Target, a DUF5678 domain-containing protein from Chloroflexota: MPATLDENIAAYEKMKAYLEAEHFGKWALFYDEEFIDSYDEFEDAGYEAIKRFGLGPYHIRQVGVKRVIRLPFVVE

Starting nanobody (VHH), numbered sequentially along its chain: EVQLVESGGGLVQTGDSLRLSCAASGSTYPIEFMAWFRQAPGKQRELVARVYGGSPPKYADFAKVRFTISRDTAKQTVYLQMSSLRPEDTAVYYCAVIDGSVGYWGQGTQVTVSS

In silico complex, binder last:
Amino acid sequence: MPATLDENIAAYEKMKAYLEAEHFGKWALFYDEEFIDSYDEFEDAGYEAIKRFGLGPYHIRQVGVKRVIRLPFVVE
Amino acid sequence: EVQLVESGGGLVQTGDSLRLSCAASGSTYPIEFMAWFRQAPGKQRELVARVYGGSPPKYADFAKVRFTISRDTAKQTVYLQMSSLRPEDTAVYYCAVIDGSVGYWGQGTQVTVSS
Repeated sequence: MPATLDENIAAYEKMKAYLEAEHFGKWALFYDEEFIDSYDEFEDAGYEAIKRFGLGPYHIRQVGVKRVIRLPFVVE
Repeated sequence: EVQLVESGGGLVQTGDSLRLSCAASGSTYPIEFMAWFRQAPGKQRELVARVYGGSPPKYADFAKVRFTISRDTAKQTVYLQMSSLRPEDTAVYYCAVIDGSVGYWGQGTQVTVSS
């Protein structure tokens, strides 16, 4: 059974220093607790994730870049 | 679990237009990544266009003049307006979304453009 989304997020956090040193600004793809690859564009990471792993779960994150996340319960 | 319903495909003639729709249901959060891919017989599946967050849409080179992606965020629906269709646009068109870093594909809708 593949790792959960939370397990893939934890795998990213364990590699964060390496990823920030070697893959800063790129889109990292994690599946089954493994770093699969990094990509210049989000859609490339998304394409590969969907192509290889279908429904997932997987984790795709831009390395080192902060993003504003909108949640349903956050007042806008 | 997100469910995707695609519609709008069909058989058309060269020069015609079509509008594809993909409605996402089952998510309680706004879906940030919504995209159209296509796969012609014997070819790899390729990105046509995508919307991601509030960023401008991104298009594959073949699509950026003739195709327009748009989104109705309230309906969680993404559209692909295709104009000046050519036989080379014949493919199964797939909607894809990423929700919480989990990807979902639609079943695809066939677009066939006759010469």

All structures and outcomes below are model predictions, and none comes from an experiment.

## Mutant 1: S55R, I98T, V102F

The first mutant combines S55R in CDR2 with I98T and V102F in CDR3, and it is superior to the starting design by the score. The starting nanobody cannot be placed reliably on the target, whereas the mutant has a defined interface.

Binder Arg55 forms salt bridges with the target's Glu41 and Glu43, bringing positive charge to an acidic patch. Binder Thr98 lies against Gly46 and Ile50 of a target helix and hydrogen-bonds to the target's Tyr58, a bond that an isoleucine side chain could not make. Binder Phe102 rests on the target's Leu5 and Pro57, while its backbone also hydrogen-bonds to Tyr58. Each contact is chemically sensible, but the mutations arrive together and none can be credited alone. All three are carried forward in what is now the current lead.

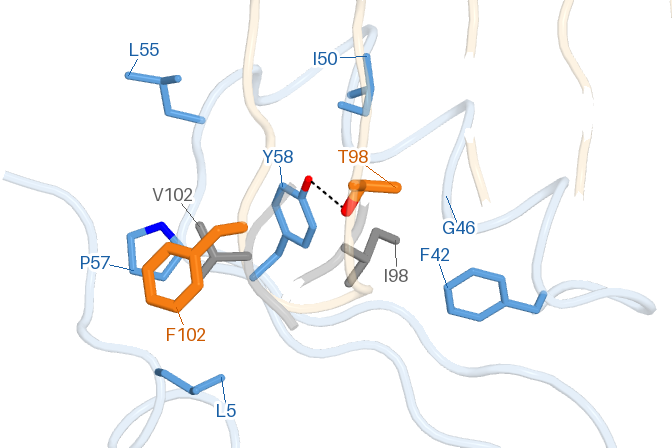
I98T and V102F near target Leu5, Gly46, Ile50, Pro57 and Tyr58, with old side chains in gray, new ones in orange and target residues in blue. These views use one predicted model apiece and draw its polar contacts as dashes; the text follows the consensus of the predictions, so the two can differ.

## Mutant 2: F33Y

F33Y adds a hydroxyl to a ring in CDR1, and the result is far inferior by the score. In the current lead, binder Phe33 sits against Glu43, Gly46 and Tyr47 of the target helix. With tyrosine, no dependable pose is found. Because glycine has no side chain, a ring can approach the helix closely here, and that fit may leave neither room nor a hydrogen-bonding partner for a hydroxyl. Phe33 stays.

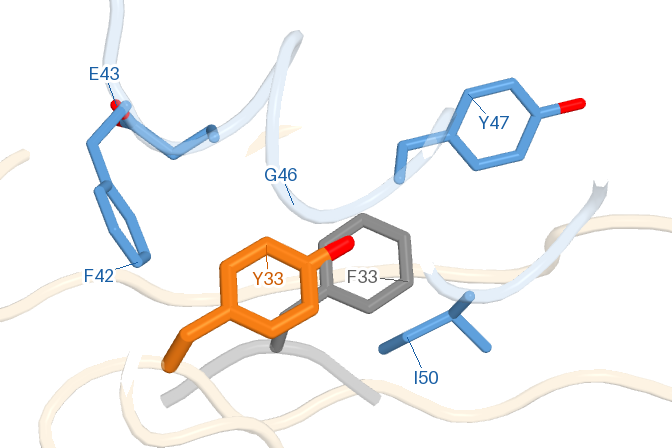
F33Y shown with target Phe42, Glu43, Gly46, Tyr47 and Ile50.

## Mutant 3: S101I

By the score, S101I in CDR3 is inferior to the current lead. Binder Ser101 touches the target's Leu5 and pairs backbone to backbone with its Tyr58. Isoleucine might seem a natural neighbour for leucine, yet the mutant's placement becomes uncertain. A larger side chain that branches close to the main chain may be hard to accommodate beside that pairing. Serine is retained.

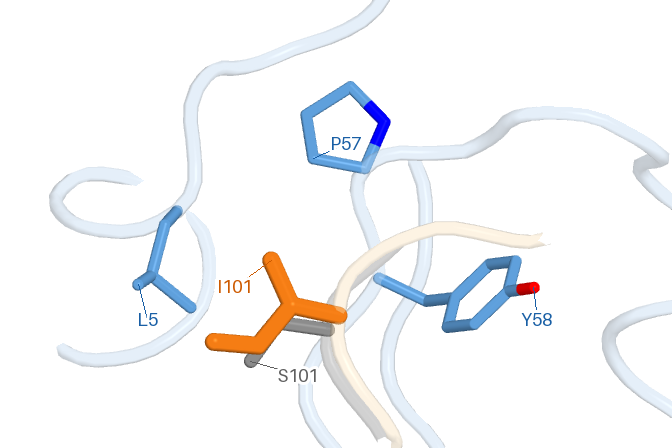
S101I beside target Leu5, Pro57 and Tyr58.

## Mutant 4: G100V

G100V gives a CDR3 glycine a small hydrophobic side chain and leaves the score essentially unchanged. Binder Gly100 makes a main-chain hydrogen bond with the backbone of Ile60, in a target strand. Val100 preserves it and adds packing against the target's Phe42, Ile60 and Phe73. The position evidently has room for a side chain, but the added contacts do not translate into a gain. The mutation is not adopted.

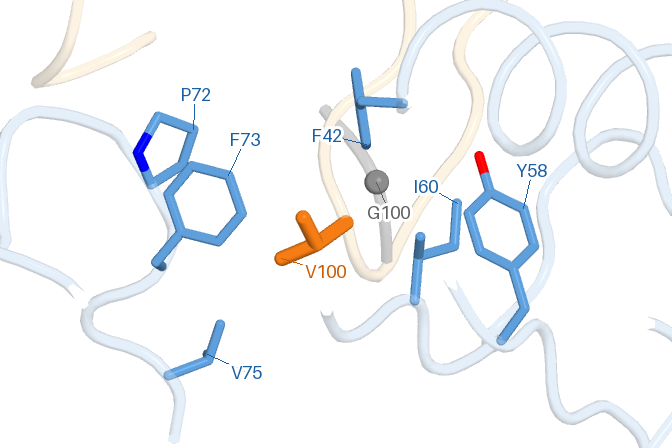
G100V among target residues including Phe42, Ile60 and Phe73.

## Mutant 5: Y29F

Removing a hydroxyl in CDR1 with Y29F yields a design that is superior by the score. Binder Tyr29 has no consistent contact with the target, whereas Phe29 leans on the target's Pro72. Aromatic rings often pack well against proline, and a less polar ring may settle there more readily, although one peripheral contact is thin evidence for a cause. Y29F joins the current lead.

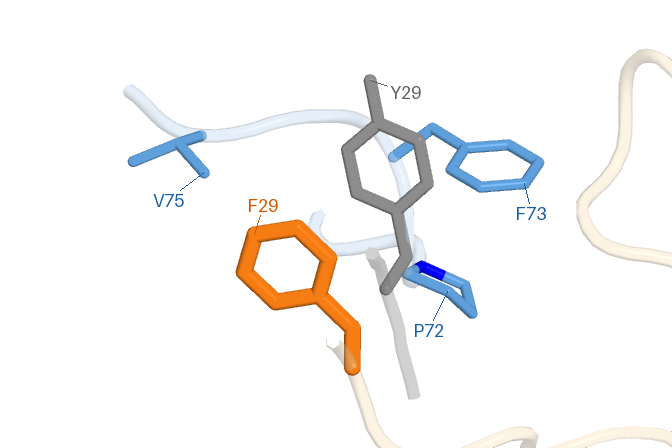
Y29F near target Pro72, Phe73 and Val75.

## Mutant 6: D99Q

The CDR3 mutation D99Q proves far inferior by the score. Binder Asp99 only grazes the target's Phe42, yet with the longer, neutral glutamine the model no longer settles on a complex. So slight a contact does not explain the loss. Aspartate may help shape the loop between binder residues 98 and 100, both of which engage the target. Asp99 remains.

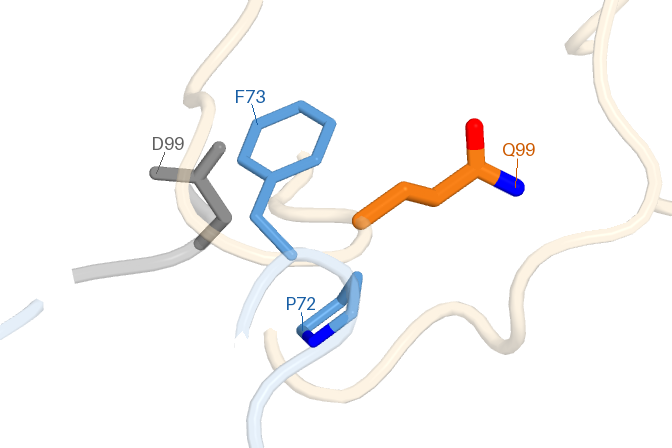
D99Q laid onto the earlier design's pose, with target Pro72 and Phe73.

## Mutant 7: G103F

With G103F, also in CDR3, the design is far inferior to the current lead by the score. Binder Gly103 works entirely through its main chain, which hydrogen-bonds to the backbone of the target's Leu55 and to its Tyr58. The phenylalanine mutant has no trustworthy pose. Glycine allows a close approach and backbone angles that other residues disfavor, and a bulky ring could compromise either. The mutation is dropped.

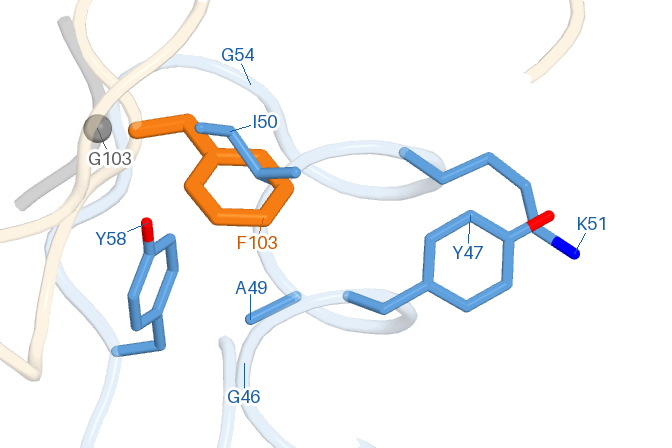
G103F laid onto the earlier design's pose, with target residues including Tyr47, Ile50, Gly54 and Tyr58.

## Mutant 8: T98F

T98F replaces the CDR3 threonine introduced in the first mutant, and by the score it is inferior by a wide margin. Binder Thr98 fits against the target's Gly46 and Ile50 while hydrogen-bonding to its Tyr58. With phenylalanine, the docking becomes unreliable. The ring cannot supply that side-chain hydrogen bond and is probably too large for the space, though this mutant does not separate the two effects. Thr98 is kept.

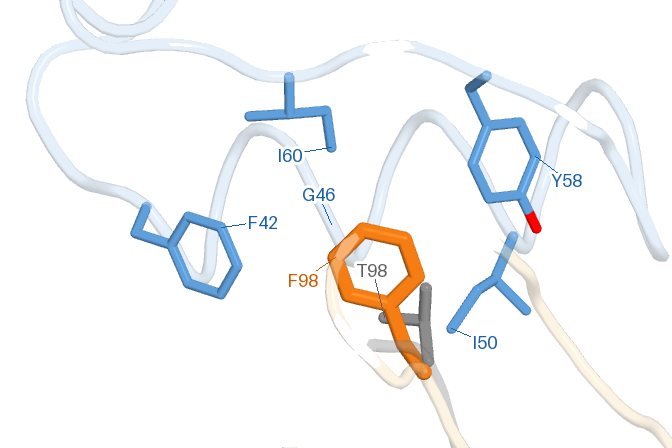
T98F with target Phe42, Gly46, Ile50, Tyr58 and Ile60.

## Mutant 9: P30Q, F102T, G103R

This mutant carries P30Q in CDR1 along with F102T and G103R in CDR3. It is far inferior by the score, and no clear pose emerges.

In the current lead, binder Pro30 makes no lasting target contact, Phe102 covers the target's Pro57, and the backbones of Phe102 and Gly103 both hydrogen-bond to the target's Tyr58. Gly103 also pairs with the backbone of target Leu55. Losing that glycine is a plausible cause, given G103F, but removing the ring at 102 or the rigid proline at 30 could contribute too. None of the three is carried forward.

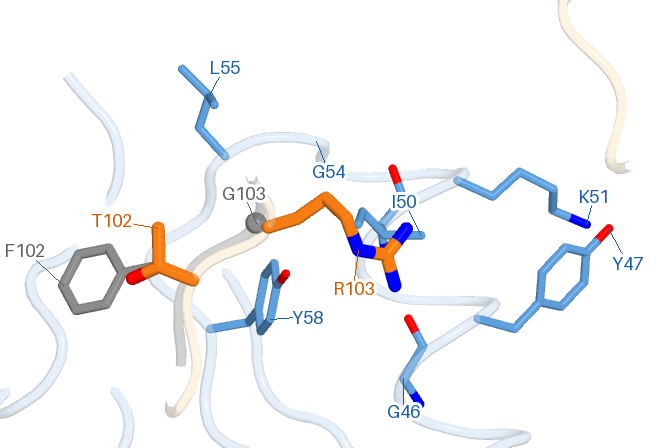
G103R and F102T laid onto the earlier design's pose, with target residues including Ile50, Gly54, Leu55 and Tyr58.

## Mutant 10: S101T

S101T adds just a methyl group in CDR3, and the mutant comes out far inferior by the score. Binder Ser101 contacts the target's Leu5 and pairs with the backbone of its Tyr58, but the threonine version cannot be positioned with confidence. Threonine keeps the hydroxyl, so loss of polarity cannot be the common explanation for this mutant and S101I. Both residues branch at the beta carbon, which suggests that this shape suits the site poorly. The current lead is unchanged.

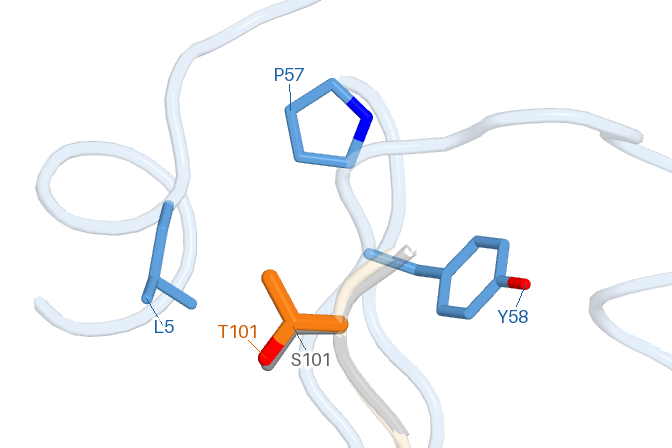
S101T next to target Leu5, Pro57 and Tyr58.

## Mutant 11: G100M

Methionine at CDR3 position 100, the mutation G100M, is superior by the score. Binder Met100 keeps the glycine's backbone hydrogen bond with target Ile60 and adds packing on the target's Phe42. Elsewhere, binder Arg50 gains a salt bridge with the target's Glu43.

Valine also reached Phe42 without any benefit, so touching that ring is not sufficient. The flexible, unbranched methionine may fill the space with less strain, or may let the nanobody sit in a way that favors the new salt bridge. G100M becomes part of the current lead.

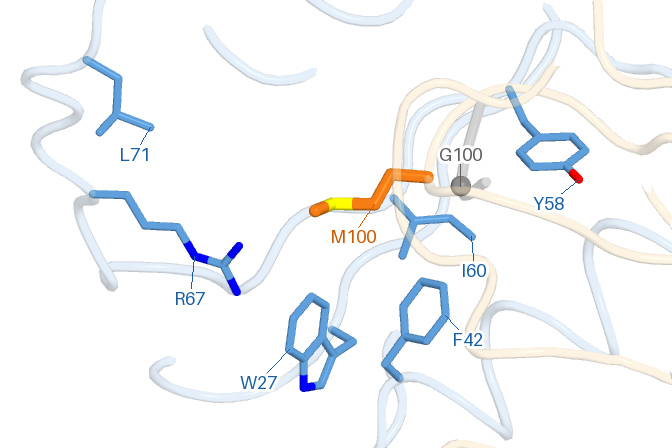
G100M with target residues including Trp27, Phe42, Ile60 and Arg67.

## Mutant 12: G54D

The score is about level after G54D in CDR2. Neither binder Gly54 nor Asp54 holds a contact with the target. Although the neighbouring binder Arg55 engages an acidic patch, the added negative charge appears to lie too far from the target to matter. Gly54 is left in place.

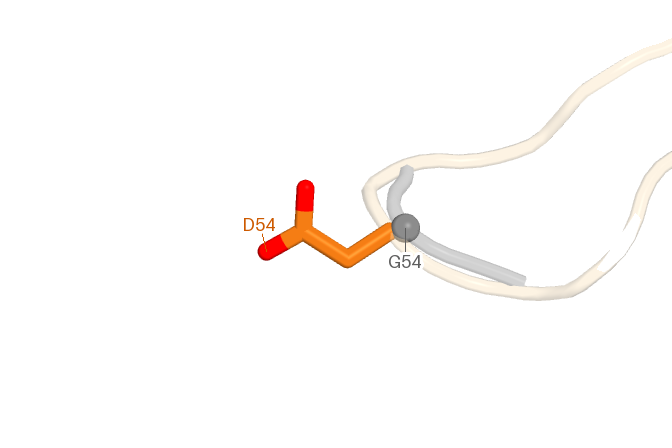
G54D, with no target residue close enough to be drawn.

## Mutant 13: F102Y

F102Y puts a hydroxyl on the CDR3 ring, and the score rates this mutant superior to the current lead. Binder Tyr102, like Phe102, rests on the target's Pro57 and hydrogen-bonds through its backbone to the target's Tyr58. These unchanged contacts do not account for the gain. One possibility is that the ring's tip faces solvent, where a hydroxyl would be comfortable. The same substitution was very costly at binder position 33, which shows how much its effect depends on the surroundings. Tyr102 is carried forward.

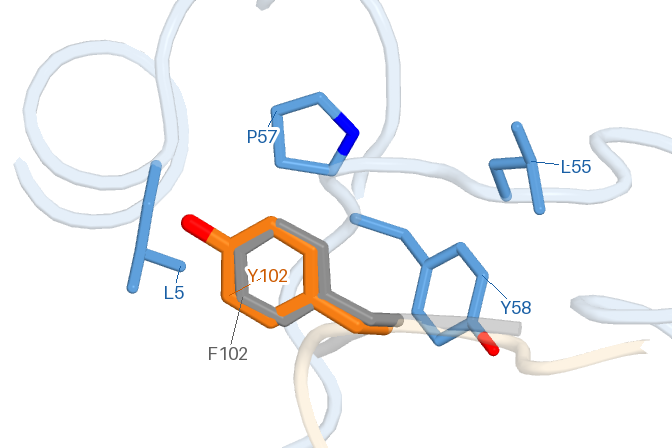
F102Y with target Leu5, Leu55, Pro57 and Tyr58.

## Mutant 14: F29Q

Exchanging the CDR1 ring for a polar amide, F29Q, makes little difference to the score. In the current lead, binder Phe29 now lies against the target's Arg70 instead of Pro72, while Gln29 has no persistent partner. The ring's contact thus shifts between designs and can be lost at little cost, which weakens packing as the explanation for the earlier Y29F gain. Phe29 is retained.

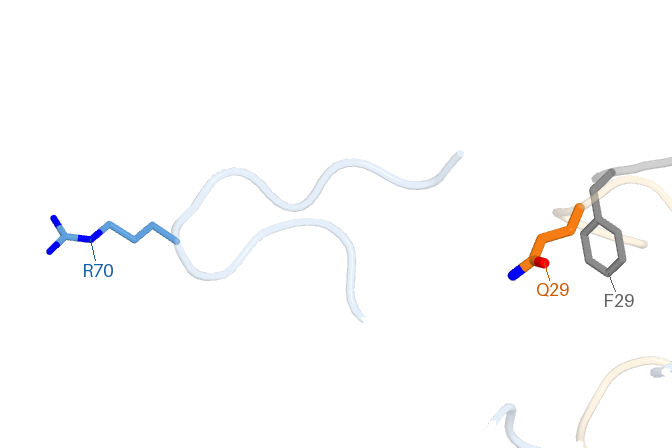
F29Q near target Arg70.

## Mutant 15: V97M, S101V, Y102V

Three CDR3 mutations, V97M, S101V and Y102V, together give a design that is far inferior by the score. The mutated binder positions keep their partners. Met97 only brushes the target's Ile50, as Val97 did. Val101 still touches target Leu5 and pairs with target Tyr58, and Val102 still meets target Pro57 and bonds through its backbone to Tyr58.

The differences appear elsewhere. Binder Arg50 loses both its salt bridge and its hydrogen bond to the target's Glu43, and binder Thr98 comes away from the target's Gly46, while binder Phe33 picks up the target's Ile50. This pattern suggests that the nanobody has shifted on the helix. Another beta-branched residue at 101 fits the earlier losses there, but the three effects cannot be separated. All are discarded.

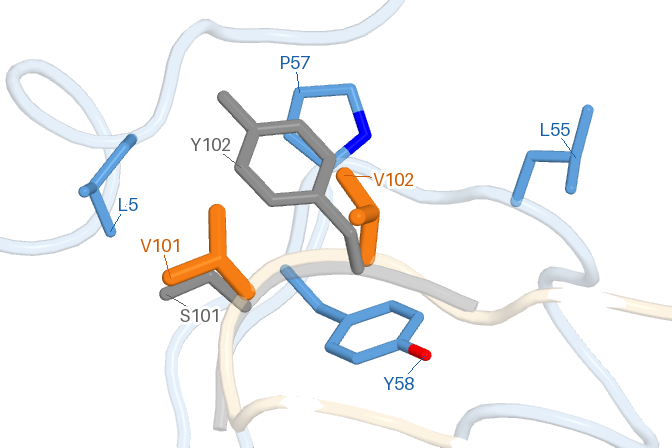
S101V and Y102V with target Leu5, Leu55, Pro57 and Tyr58.

## Mutant 16: G103H

By the score, G103H in CDR3 is far inferior to the current lead. Binder Gly103 makes main-chain hydrogen bonds to the target's Leu55 and Tyr58, and with histidine the complex is no longer predicted with confidence. A polar ring fares poorly just as the hydrophobic one did, which suggests that the difficulty is bulk or backbone geometry more than polarity. Gly103 stays.

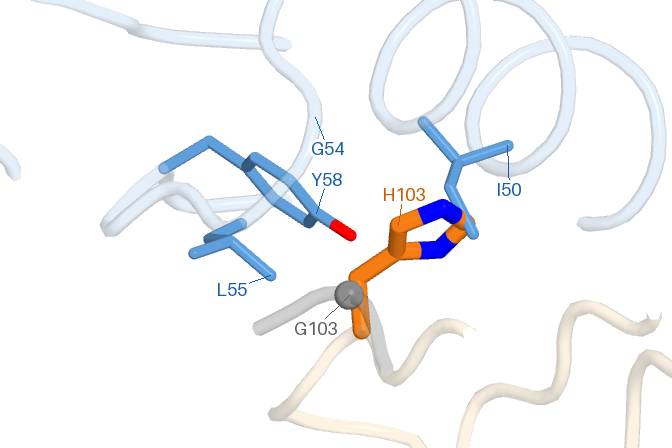
G103H laid onto the earlier design's pose, with target Ile50, Gly54, Leu55 and Tyr58.

## The final design and the target's preferences

The best design overall is mutant 13, which differs from the start by Y29F, S55R, I98T, G100M and V102Y. It is far superior to the starting nanobody by the score, and its interface is predicted with confidence.

Final sequence: EVQLVESGGGLVQTGDSLRLSCAASGSTFPIEFMAWFRQAPGKQRELVARVYGGRPPKYADFAKVRFTISRDTAKQTVYLQMSSLRPEDTAVYYCAVTDMSYGYWGQGTQVTVSS

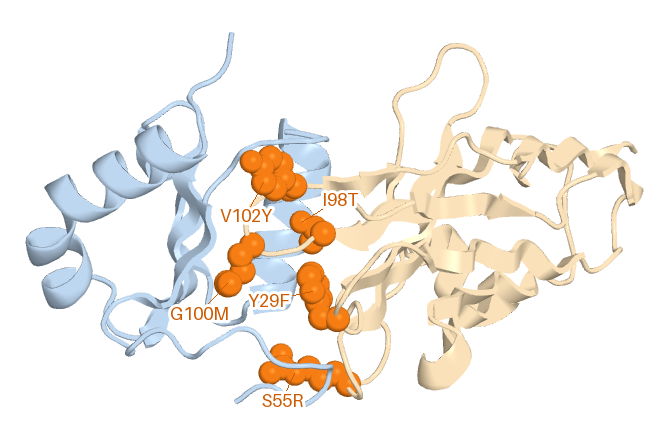
The whole final complex, with the target in pale blue, the binder in pale orange and side chains that differ from the start as orange spheres.

The predictions favor a CDR3 that runs along the target's backbone, with binder residues 100, 101 and 103 hydrogen-bonding to the main chain of target Ile60, Tyr58 and Leu55, respectively. The preferred side chains are a small, hydrogen-bonding threonine at 98, aspartate at 99, a flexible methionine at 100 against target Phe42 and Arg67, serine at 101, tyrosine at 102 over target Pro57, and glycine at 103.

On the target helix, the modelled interface favors hydrophobic cover. Binder Phe33 lies over target Gly46 and Tyr47, and binder Tyr52 meets target Phe42 and Glu43. Framework residues Phe37, Leu47, Ala96 and Trp105 collectively cover the target's Tyr47 and Ile50. The target's acidic Glu41, Glu43 and Asp44 are met by positive charge from binder Arg50, Arg55 and Lys58 in CDR2. Of the residues on this face, only Phe33 was tested alone.

Binder position 54 appears tolerant, and position 29 accepts glutamine about as well as phenylalanine. The predictions argue against a hydroxyl on the ring at 33, a large aromatic at 98, glutamine at 99, beta-branched residues at 101 and bulky side chains at 103.